Researcher: The target is a nucleotidyltransferase: MKRSFEDYLNDIMEAITAIEAFTMGMTKENFISDLKTVYATRKALEIIGEAAKKIPASFKNKHKEVPWKEIAGMRDVLVHEYFGVDLDVVWKTVQQDIPVLKSLFLRLLNNFKAE

The starting antibody Fv, with heavy (HC) and light (LC) chains each numbered sequentially, is: VH: EVQLVESGGGLVQPGGSLRLSCAASGFPFSKFFMNWVRQAPGKGLEWVGEIIRNRGKDTTHYAESVKGRFTISRDDSKNSLYLQMNSLKTEDTAVYYCARFPLYHSPYYTEDELMDPWGQGTTVTVSS VL: DIVMTQTPLSLSVTPGQPASISCKSSQSLKEVEGHTFLNWVLQKPGQSPQRLIYEISKRDSGVPDRFSGSGSGTDFTLKISRVEAEDVGVYYCMQLDGPPTFGQGTKLEIK

The two are predicted to dock like this:
């Protein structure tokens, strides 16, 4: 069954929420040394990037407050893992970008559901 | 400690202009949406507008009563929010507050960073 | 815009007695990923507003547990189990589902 683009918006939100759950209460040191959490977080970031690529350009143009290009580029950070993935960058992305993205997507999904 | 301090209010003639400032501290200013709210004498609270900055791009929205006359801007390097008010009317007389209005309590912020105090406000009086 | 309607607009309470303030929205406030964007704000006399309750029922830090919020859909309630002198002021409900809007305010006074 083909997925609607609303499903991709929900996938993004679910992945954001999962990242929060995975990393809640962790220090950077705990995160870097927890291989399971690192892999789960990186996978969730990849899901966000892949789902964002599948959102129609017309919808993205209506929601320019969302950094669609930078979100899609999150996949590129993960592709470089064989060069010694910089876990500091992954941790910084989680700490700095996820709260802003969640706020943007909560507002976006709220407006979408209201229609 | 989260602090928001408004300034720049005063007495102005109808049709005049005024610029309000809001100095922010105690939280990662660049990560929060910012809002202006006003309260006319003896009246309730009225939202004026918001500014969302994401990766150097600003998106603003305004209440219909001020659209086209007021402009919100921010300078994240100075942790400052601004309200440019043009073509002022007597109905714009109010105490003006800046505020954040976070949508949820992110686990990535400290409890202190998640407090949502309003500033003390700055008074704008538009009178002949 | 979502219209928020508060009742009563004025409330006079003997210290130690309960108080209840109703807030009704003109359309259902949606739950998005477990979040419903309904807040309560208190403005004490001569002071600026301050948030008291977020997400319907969650108390901000430092807010006494005698304050509680409840509700869903279009109907929301703020309760004070035992009113104290420091509770005087104007209470506003507000929504963040769309462009922020506030109720008219409920002025709480001590008898």
């Amino acid at each position: 069954m083909k997925r609607s683009f609303e499903d991709y918006l929900n996938d993004i939100m679910e992945a954001i929420t999962a990242i929060e759950a995975f990393t809640m209460g962790m220090t950077k040191e705990n995160f870097i040394s927890d291989l399971k959490t690192v892999y789960a977080t990186r996978k969730a970031l990849e899901i966000i990037g892949e789902a964002a690529k599948k959102i129609p350009a017309s919808f993205k143009n209506k929601h320019k407050e969302v950094p669609w290009k930078e979100i899609a580029g999150m996949r590129d950070v993960l592709v470089h893992e064989y060069f010694g993935v910089d876990l500091d960058v992954v941790w910084k992305t989680v700490q700095q970008d996820i709260p802003v993205l969640k706020s943007l997507f909560l507002r976006l999904l709220n407006n979408f559901k209201a229609e | 400690e989260v602090q928001l301090v408004e300034s720049g209010g005063g007495l102005v003639q109808p049709g005049g202009s005024l610029r309000l400032s809001c100095a922010a501290s105690g939280f990662p200013f660049s990560k929060f949406f910012m809002n202006w709210v006003r309260q006319a004498p003896g009246k309730g609270l009225e939202w004026v507008g918001e500014i969302i900055r994401n990766r150097g791009k600003d998106t603003t929205h305004y209440a219909e009563s001020v659209k086209g006359r007021f402009t919100i801007s921010r300078d994240d390097s100075k942790n400052s929010l601004y309200l440019q008010m043009n073509s002022l009317k007597t109905e714009d007389t109010a105490v003006y507050y800046c505020a954040r209005f976070p949508l949820y309590h992110s686990p990535y912020y400290t409890e202190d960073e998640l407090m949502d105090p309003w500033g003390q406000g700055t008074t704008v009086t538009v009178s002949s | 815009d979502i219209v928020m309607t508060q009742t009563p607009l004025s409330l006079s309470v003997t210290p130690g007695q309960p108080a209840s303030i109703s807030c009704k929205s003109s359309q259902s406030l949606k739950e998005v990923e477990g979040h419903t964007f309904l807040n309560w704000v208190l403005q004490k006399p001569g002071q600026s507003p301050q948030r008291l309750i977020y997400e319907i029922s969650k108390r901000d830090s430092g807010v006494p547990d005698r304050f509680s919020g409840s509700g869903s859909g279009t109907d929301f309630t703020l309760k004070i189990s035992r009113v104290e002198a420091e509770d005087v002021g104007v209470y506003y409900c507000m929504q963040l589902d769309g462009p922020p809007t506030f109720g008219q305010g409920t002025k709480l006074e001590i008898k």

Modeller: Every structure and binding effect here is computed, not measured.

Researcher: Is HC Y104I, in CDR-H3, an improvement over the starting design?

Modeller: No, it's a predicted step backward. Neither version has a reliable modelled pose, so contacts can't explain why.

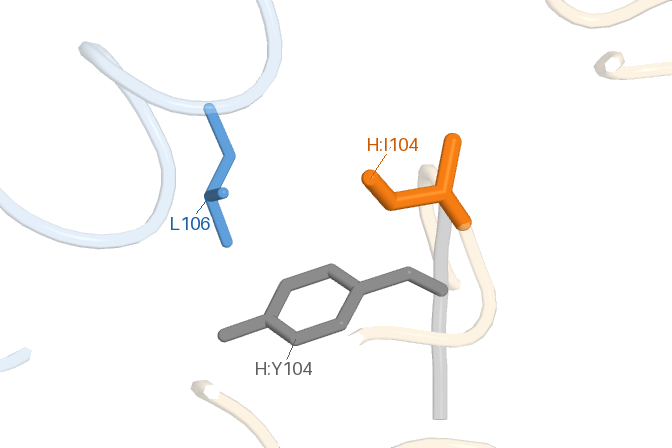
HC Y104I near target L106, with the old binder overlaid on the new pose (old side chain gray, new orange, target blue). Dashes in these pictures mark polar contacts in a single prediction; the description keeps to bonds found in a majority of the models.

Researcher: What does LC V32L, in CDR-L1, do to the interaction?

Modeller: It's predicted to loosen it. Leucine adds bulk, but with the pose still uncertain, the cause is unclear.

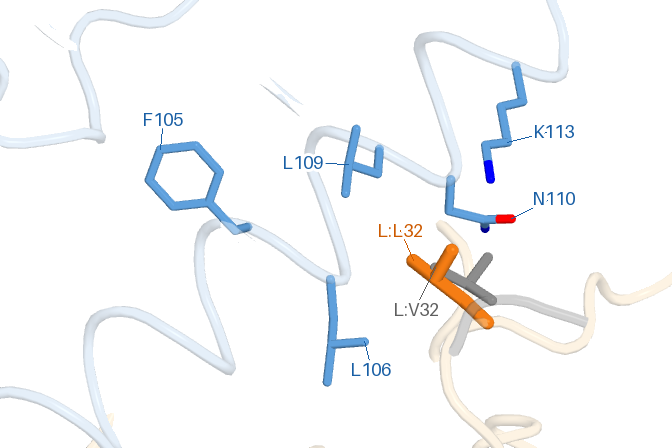
LC V32L with target F105, L106, L109, N110 and K113.

Researcher: Say we put HC F33Y into CDR-H1. Gain, loss, or no real change?

Modeller: A computed loss. There is no trustworthy pose to show what the added hydroxyl meets.

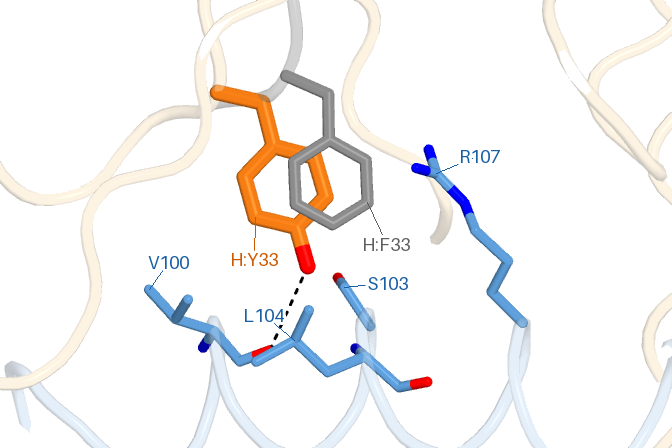
HC F33Y with target V100, S103, L104 and R107.

Researcher: Does HC R55L, in CDR-H2, hurt binding?

Modeller: No, it's predicted to help greatly, and this mutant becomes the running best. A confident pose now appears, with leucine against target P67, E70, I71 and D97 and its backbone hydrogen-bonded to that aspartate. The partly nonpolar patch probably suits a compact hydrophobic side chain better than long, charged arginine.

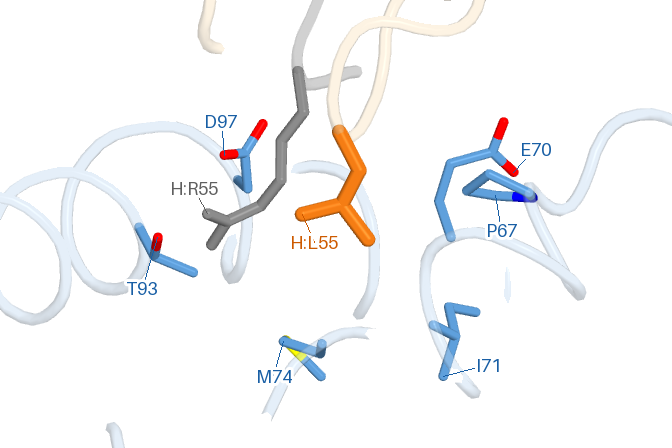
HC R55L with target P67, E70, I71 and D97, the old binder overlaid on the new pose.

Researcher: Does LC D97L, in CDR-L3, improve binding?

Modeller: Yes, in the prediction, so it carries forward. Aspartate hydrogen-bonds to target N110 and, through its backbone, to target N111. Leucine keeps only the packing against N110, and HC H61 loses touch with target E65. The contacts don't explain the gain, though removing a charge may make this position easier to bury.

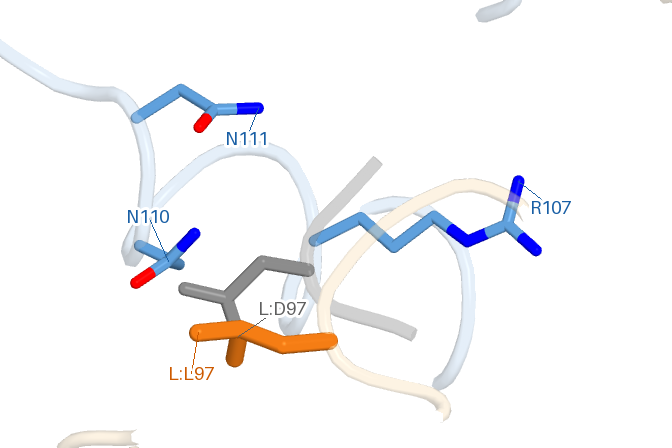
LC D97L with target R107, N110 and N111.

Researcher: Is HC N54I, in CDR-H2, a favourable replacement?

Modeller: It's predicted to be neutral, so asparagine stays. Both residues lie against target P67, V100, L101 and L104, but isoleucine gives up a hydrogen bond to the backbone of target D97. Better hydrophobic contact may offset that.

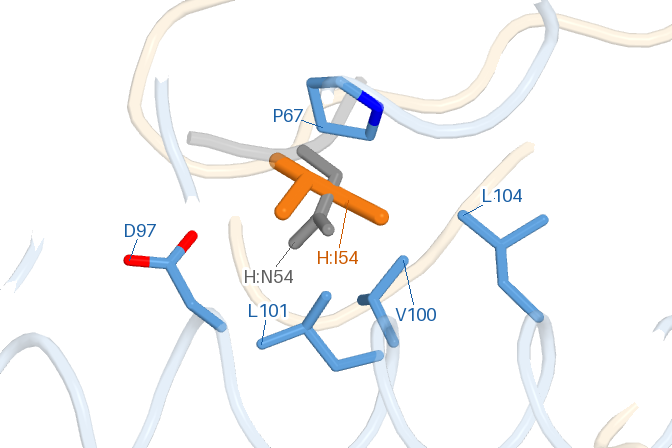
HC N54I with target P67, D97, V100, L101 and L104.

Researcher: Is HC E50V, also in CDR-H2, an improvement over the running best?

Modeller: No, it's a large predicted step backward. Glutamate forms a salt bridge with target R107, which valine cannot make, and the mutant has no reliable pose. That charge pair likely anchors the binder.

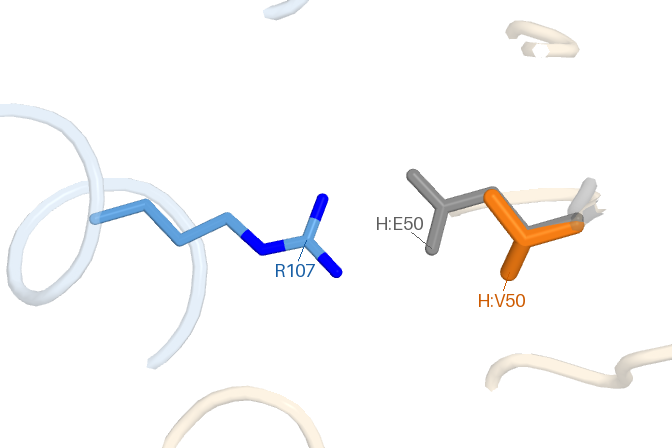
HC E50V with target R107, the mutant overlaid on the earlier pose.

Researcher: What does HC P107E, in CDR-H3, do to the interaction?

Modeller: Nothing notable; the modelled interaction holds, and proline stays. Proline rests against target E20 and M24, while glutamate makes no lasting contact, so that packing seems dispensable.

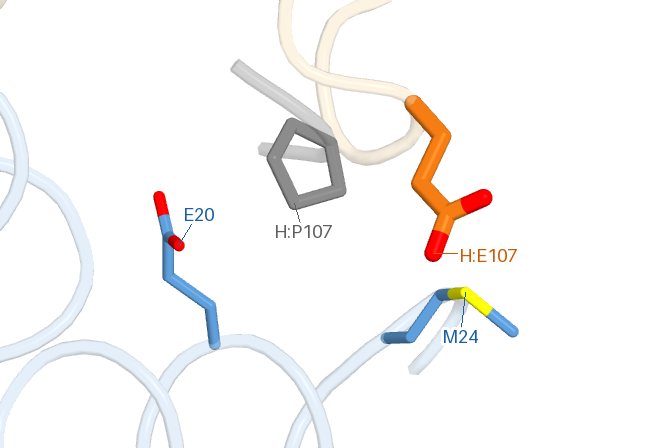
HC P107E with target E20 and M24.

Researcher: Say we introduce HC L55D. Gain, loss, or no real change?

Modeller: A predicted loss. Aspartate keeps none of leucine's contacts, perhaps repelled by target E70 and D97. HC F33 and N54 lose contacts too, and new ones from CDR-H2 to target K64 and E65 apparently don't compensate.

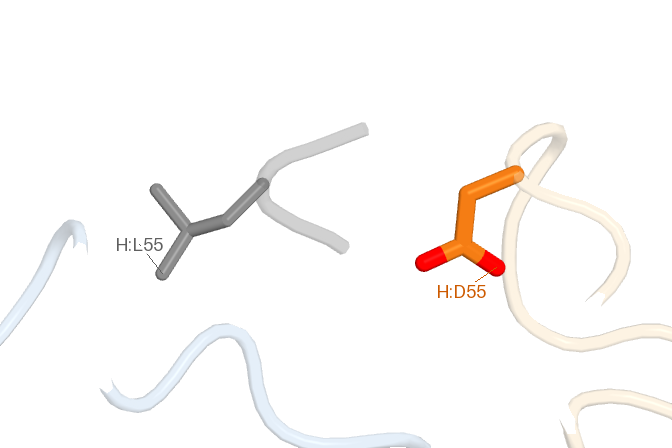
HC L55D, the old binder overlaid on the new pose, with no target residue near enough to draw.

Researcher: Does HC L55Q hurt binding?

Modeller: Yes, it's predicted to. Glutamine still touches target E70 and D97 but loses P67, I71 and the backbone hydrogen bond, while HC N54 leaves target L104. Even an uncharged polar side chain seems a poor substitute for leucine.

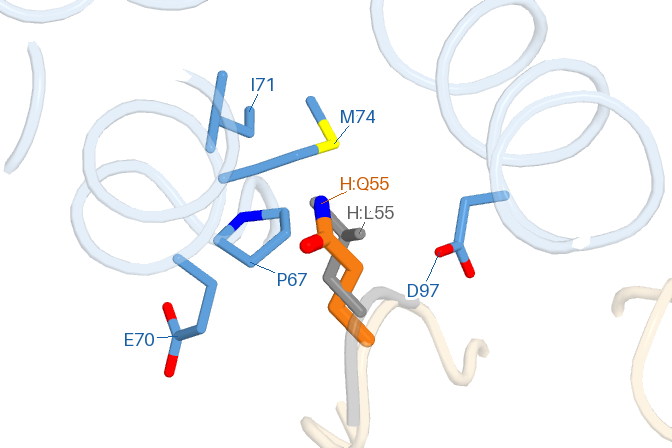
HC L55Q with target P67, E70, I71, M74 and D97.

Researcher: Does HC P28T, in CDR-H1, improve binding?

Modeller: Yes, as modelled, and it joins the running best. Proline has no stable contact, whereas threonine sits against target Q96. HC K31 also reaches that glutamine, and HC Y104 and S106 meet target P99. Removing proline's backbone constraint may let the loops settle closer.

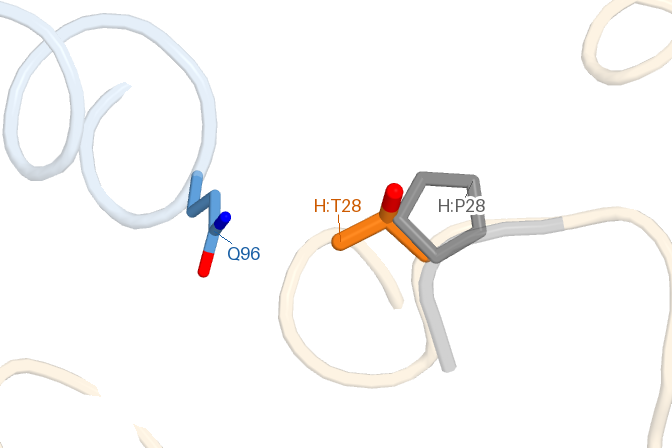
HC P28T with target Q96.

Researcher: Is HC F33T a favourable replacement?

Modeller: No, it's predicted to be unfavourable. Phenylalanine covers target V100, S103, L104 and R107, while threonine only grazes V100, probably being too small to span that helix face. Contacts shift elsewhere too, with HC T28 and S30 letting go of target Q96.

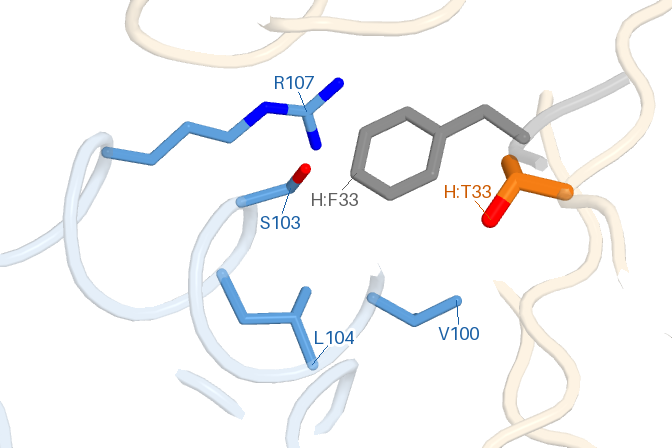
HC F33T with target V100, S103, L104 and R107.

Researcher: Is the HC F33K mutant an improvement over the running best?

Modeller: No, it's a large computed step backward, and the pose becomes uncertain. Lysine replaces the well-packed ring with a positive charge, likely unwelcome beside target V100, L104 and R107.

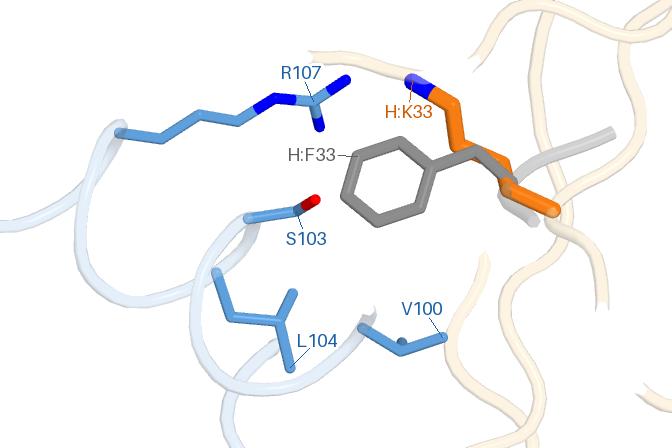
HC F33K with target V100, S103, L104 and R107.

Researcher: What does HC L55K do to the interaction?

Modeller: It's expected to loosen it. Leucine's patch in the running best also includes target M74, and lysine holds none of it. LC H35 gains a hydrogen bond to target K102, but HC S30 and N54 lose theirs. Despite its acidic residues, the patch appears to prefer hydrophobic packing to a positive charge.

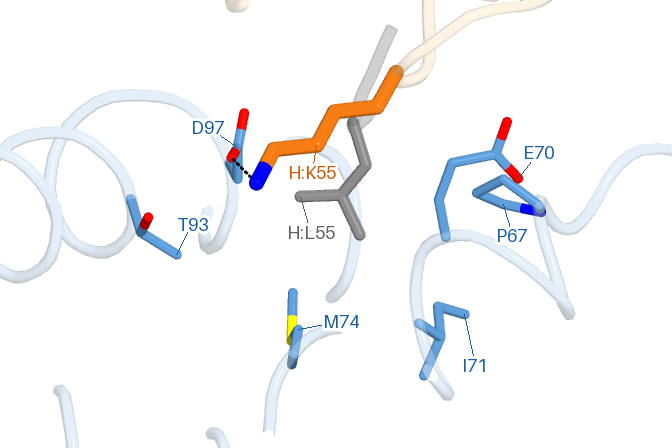
HC L55K with target P67, E70, I71, M74 and D97.

Researcher: Say we introduce HC L55N. Gain, loss, or no real change?

Modeller: A modelled loss. Asparagine keeps no stable hold on leucine's patch, and CDR-H2 picks up target K64 and E65, much as with aspartate. That suggests missing nonpolar contact matters even without charge repulsion.

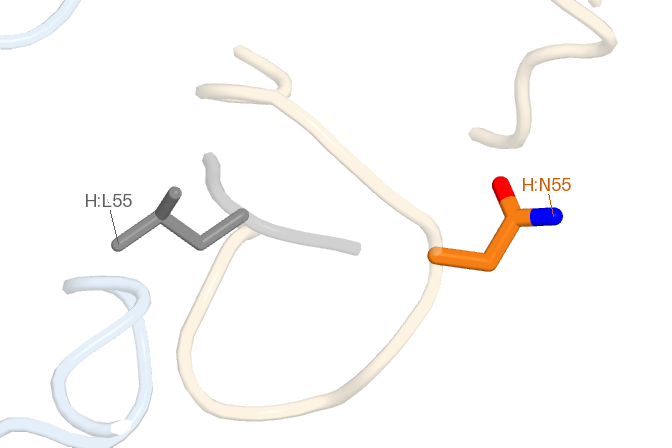
HC L55N, the old binder overlaid on the new pose, with no target residue near enough to draw.

Researcher: Does HC P107L hurt binding?

Modeller: Yes, predicted binding suffers. Proline now touches only target E20, and leucine adds M24. HC Y104 also gains contacts, but HC K31 leaves target Q96 and HC S106 leaves target P99. The contacts give no clear cause, but touching more residues locally doesn't guarantee a gain.

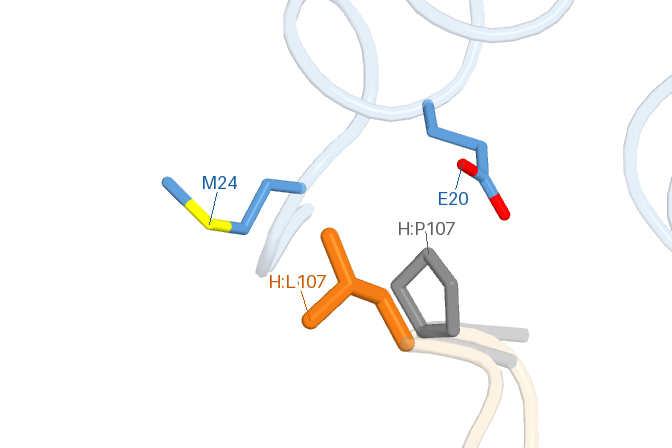
HC P107L with target E20 and M24.

Researcher: Does HC F33W improve binding?

Modeller: No, it makes predicted binding far worse. Tryptophan meets the same target residues as phenylalanine, yet HC T28, S30 and K31 all lose target Q96, while other loops gain contacts at target P99 and L101. The larger ring may push CDR-H1 out of place.

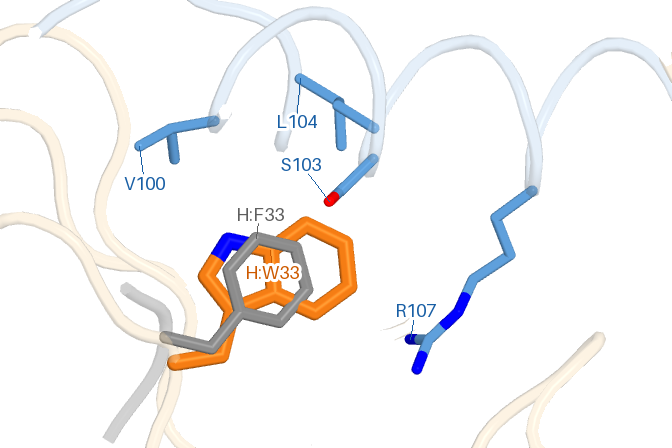
HC F33W with target V100, S103, L104 and R107.

Researcher: Which design is best overall?

Modeller: HC P28T/R55L with LC D97L, predicted to bind far better than the start: VH: EVQLVESGGGLVQPGGSLRLSCAASGFTFSKFFMNWVRQAPGKGLEWVGEIIRNLGKDTTHYAESVKGRFTISRDDSKNSLYLQMNSLKTEDTAVYYCARFPLYHSPYYTEDELMDPWGQGTTVTVSS VL: DIVMTQTPLSLSVTPGQPASISCKSSQSLKEVEGHTFLNWVLQKPGQSPQRLIYEISKRDSGVPDRFSGSGSGTDFTLKISRVEAEDVGVYYCMQLLGPPTFGQGTKLEIK

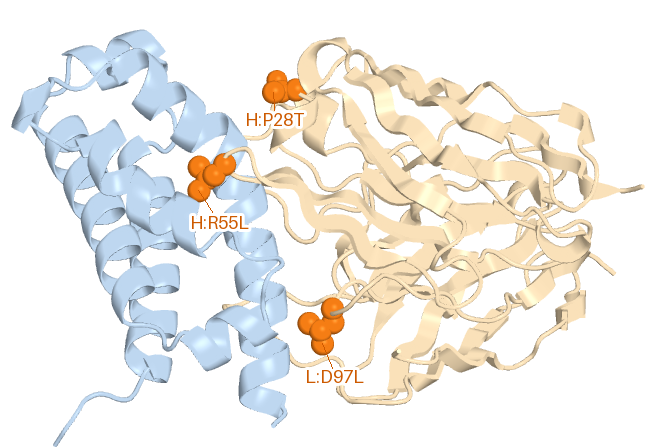
The final complex, target pale blue and binder pale orange, with side chains that differ from the start as orange spheres.

Researcher: What does this target want from a binder?

Modeller: The predictions favour leucine at HC 55 against target P67, I71 and M74, phenylalanine at HC 33 across target V100 and L104, and glutamate at HC 50 paired with target R107. They also prefer threonine to proline at HC 28, by target Q96, and leucine to aspartate at LC 97, by target N110.

In the final model, HC Y104 and Y108 hydrogen-bond to target E20 and lie against target P99, while CDR-L1 gathers around target L106. The replacements say less about what those positions need. HC 54 tolerates isoleucine, and HC 107 tolerates glutamate, though leucine there fares worse in a later design.

The predictions argue against polar or charged side chains at HC 55, against losing the HC 50 salt bridge, and against smaller, larger or charged side chains at HC 33, where even another aromatic ring falls short.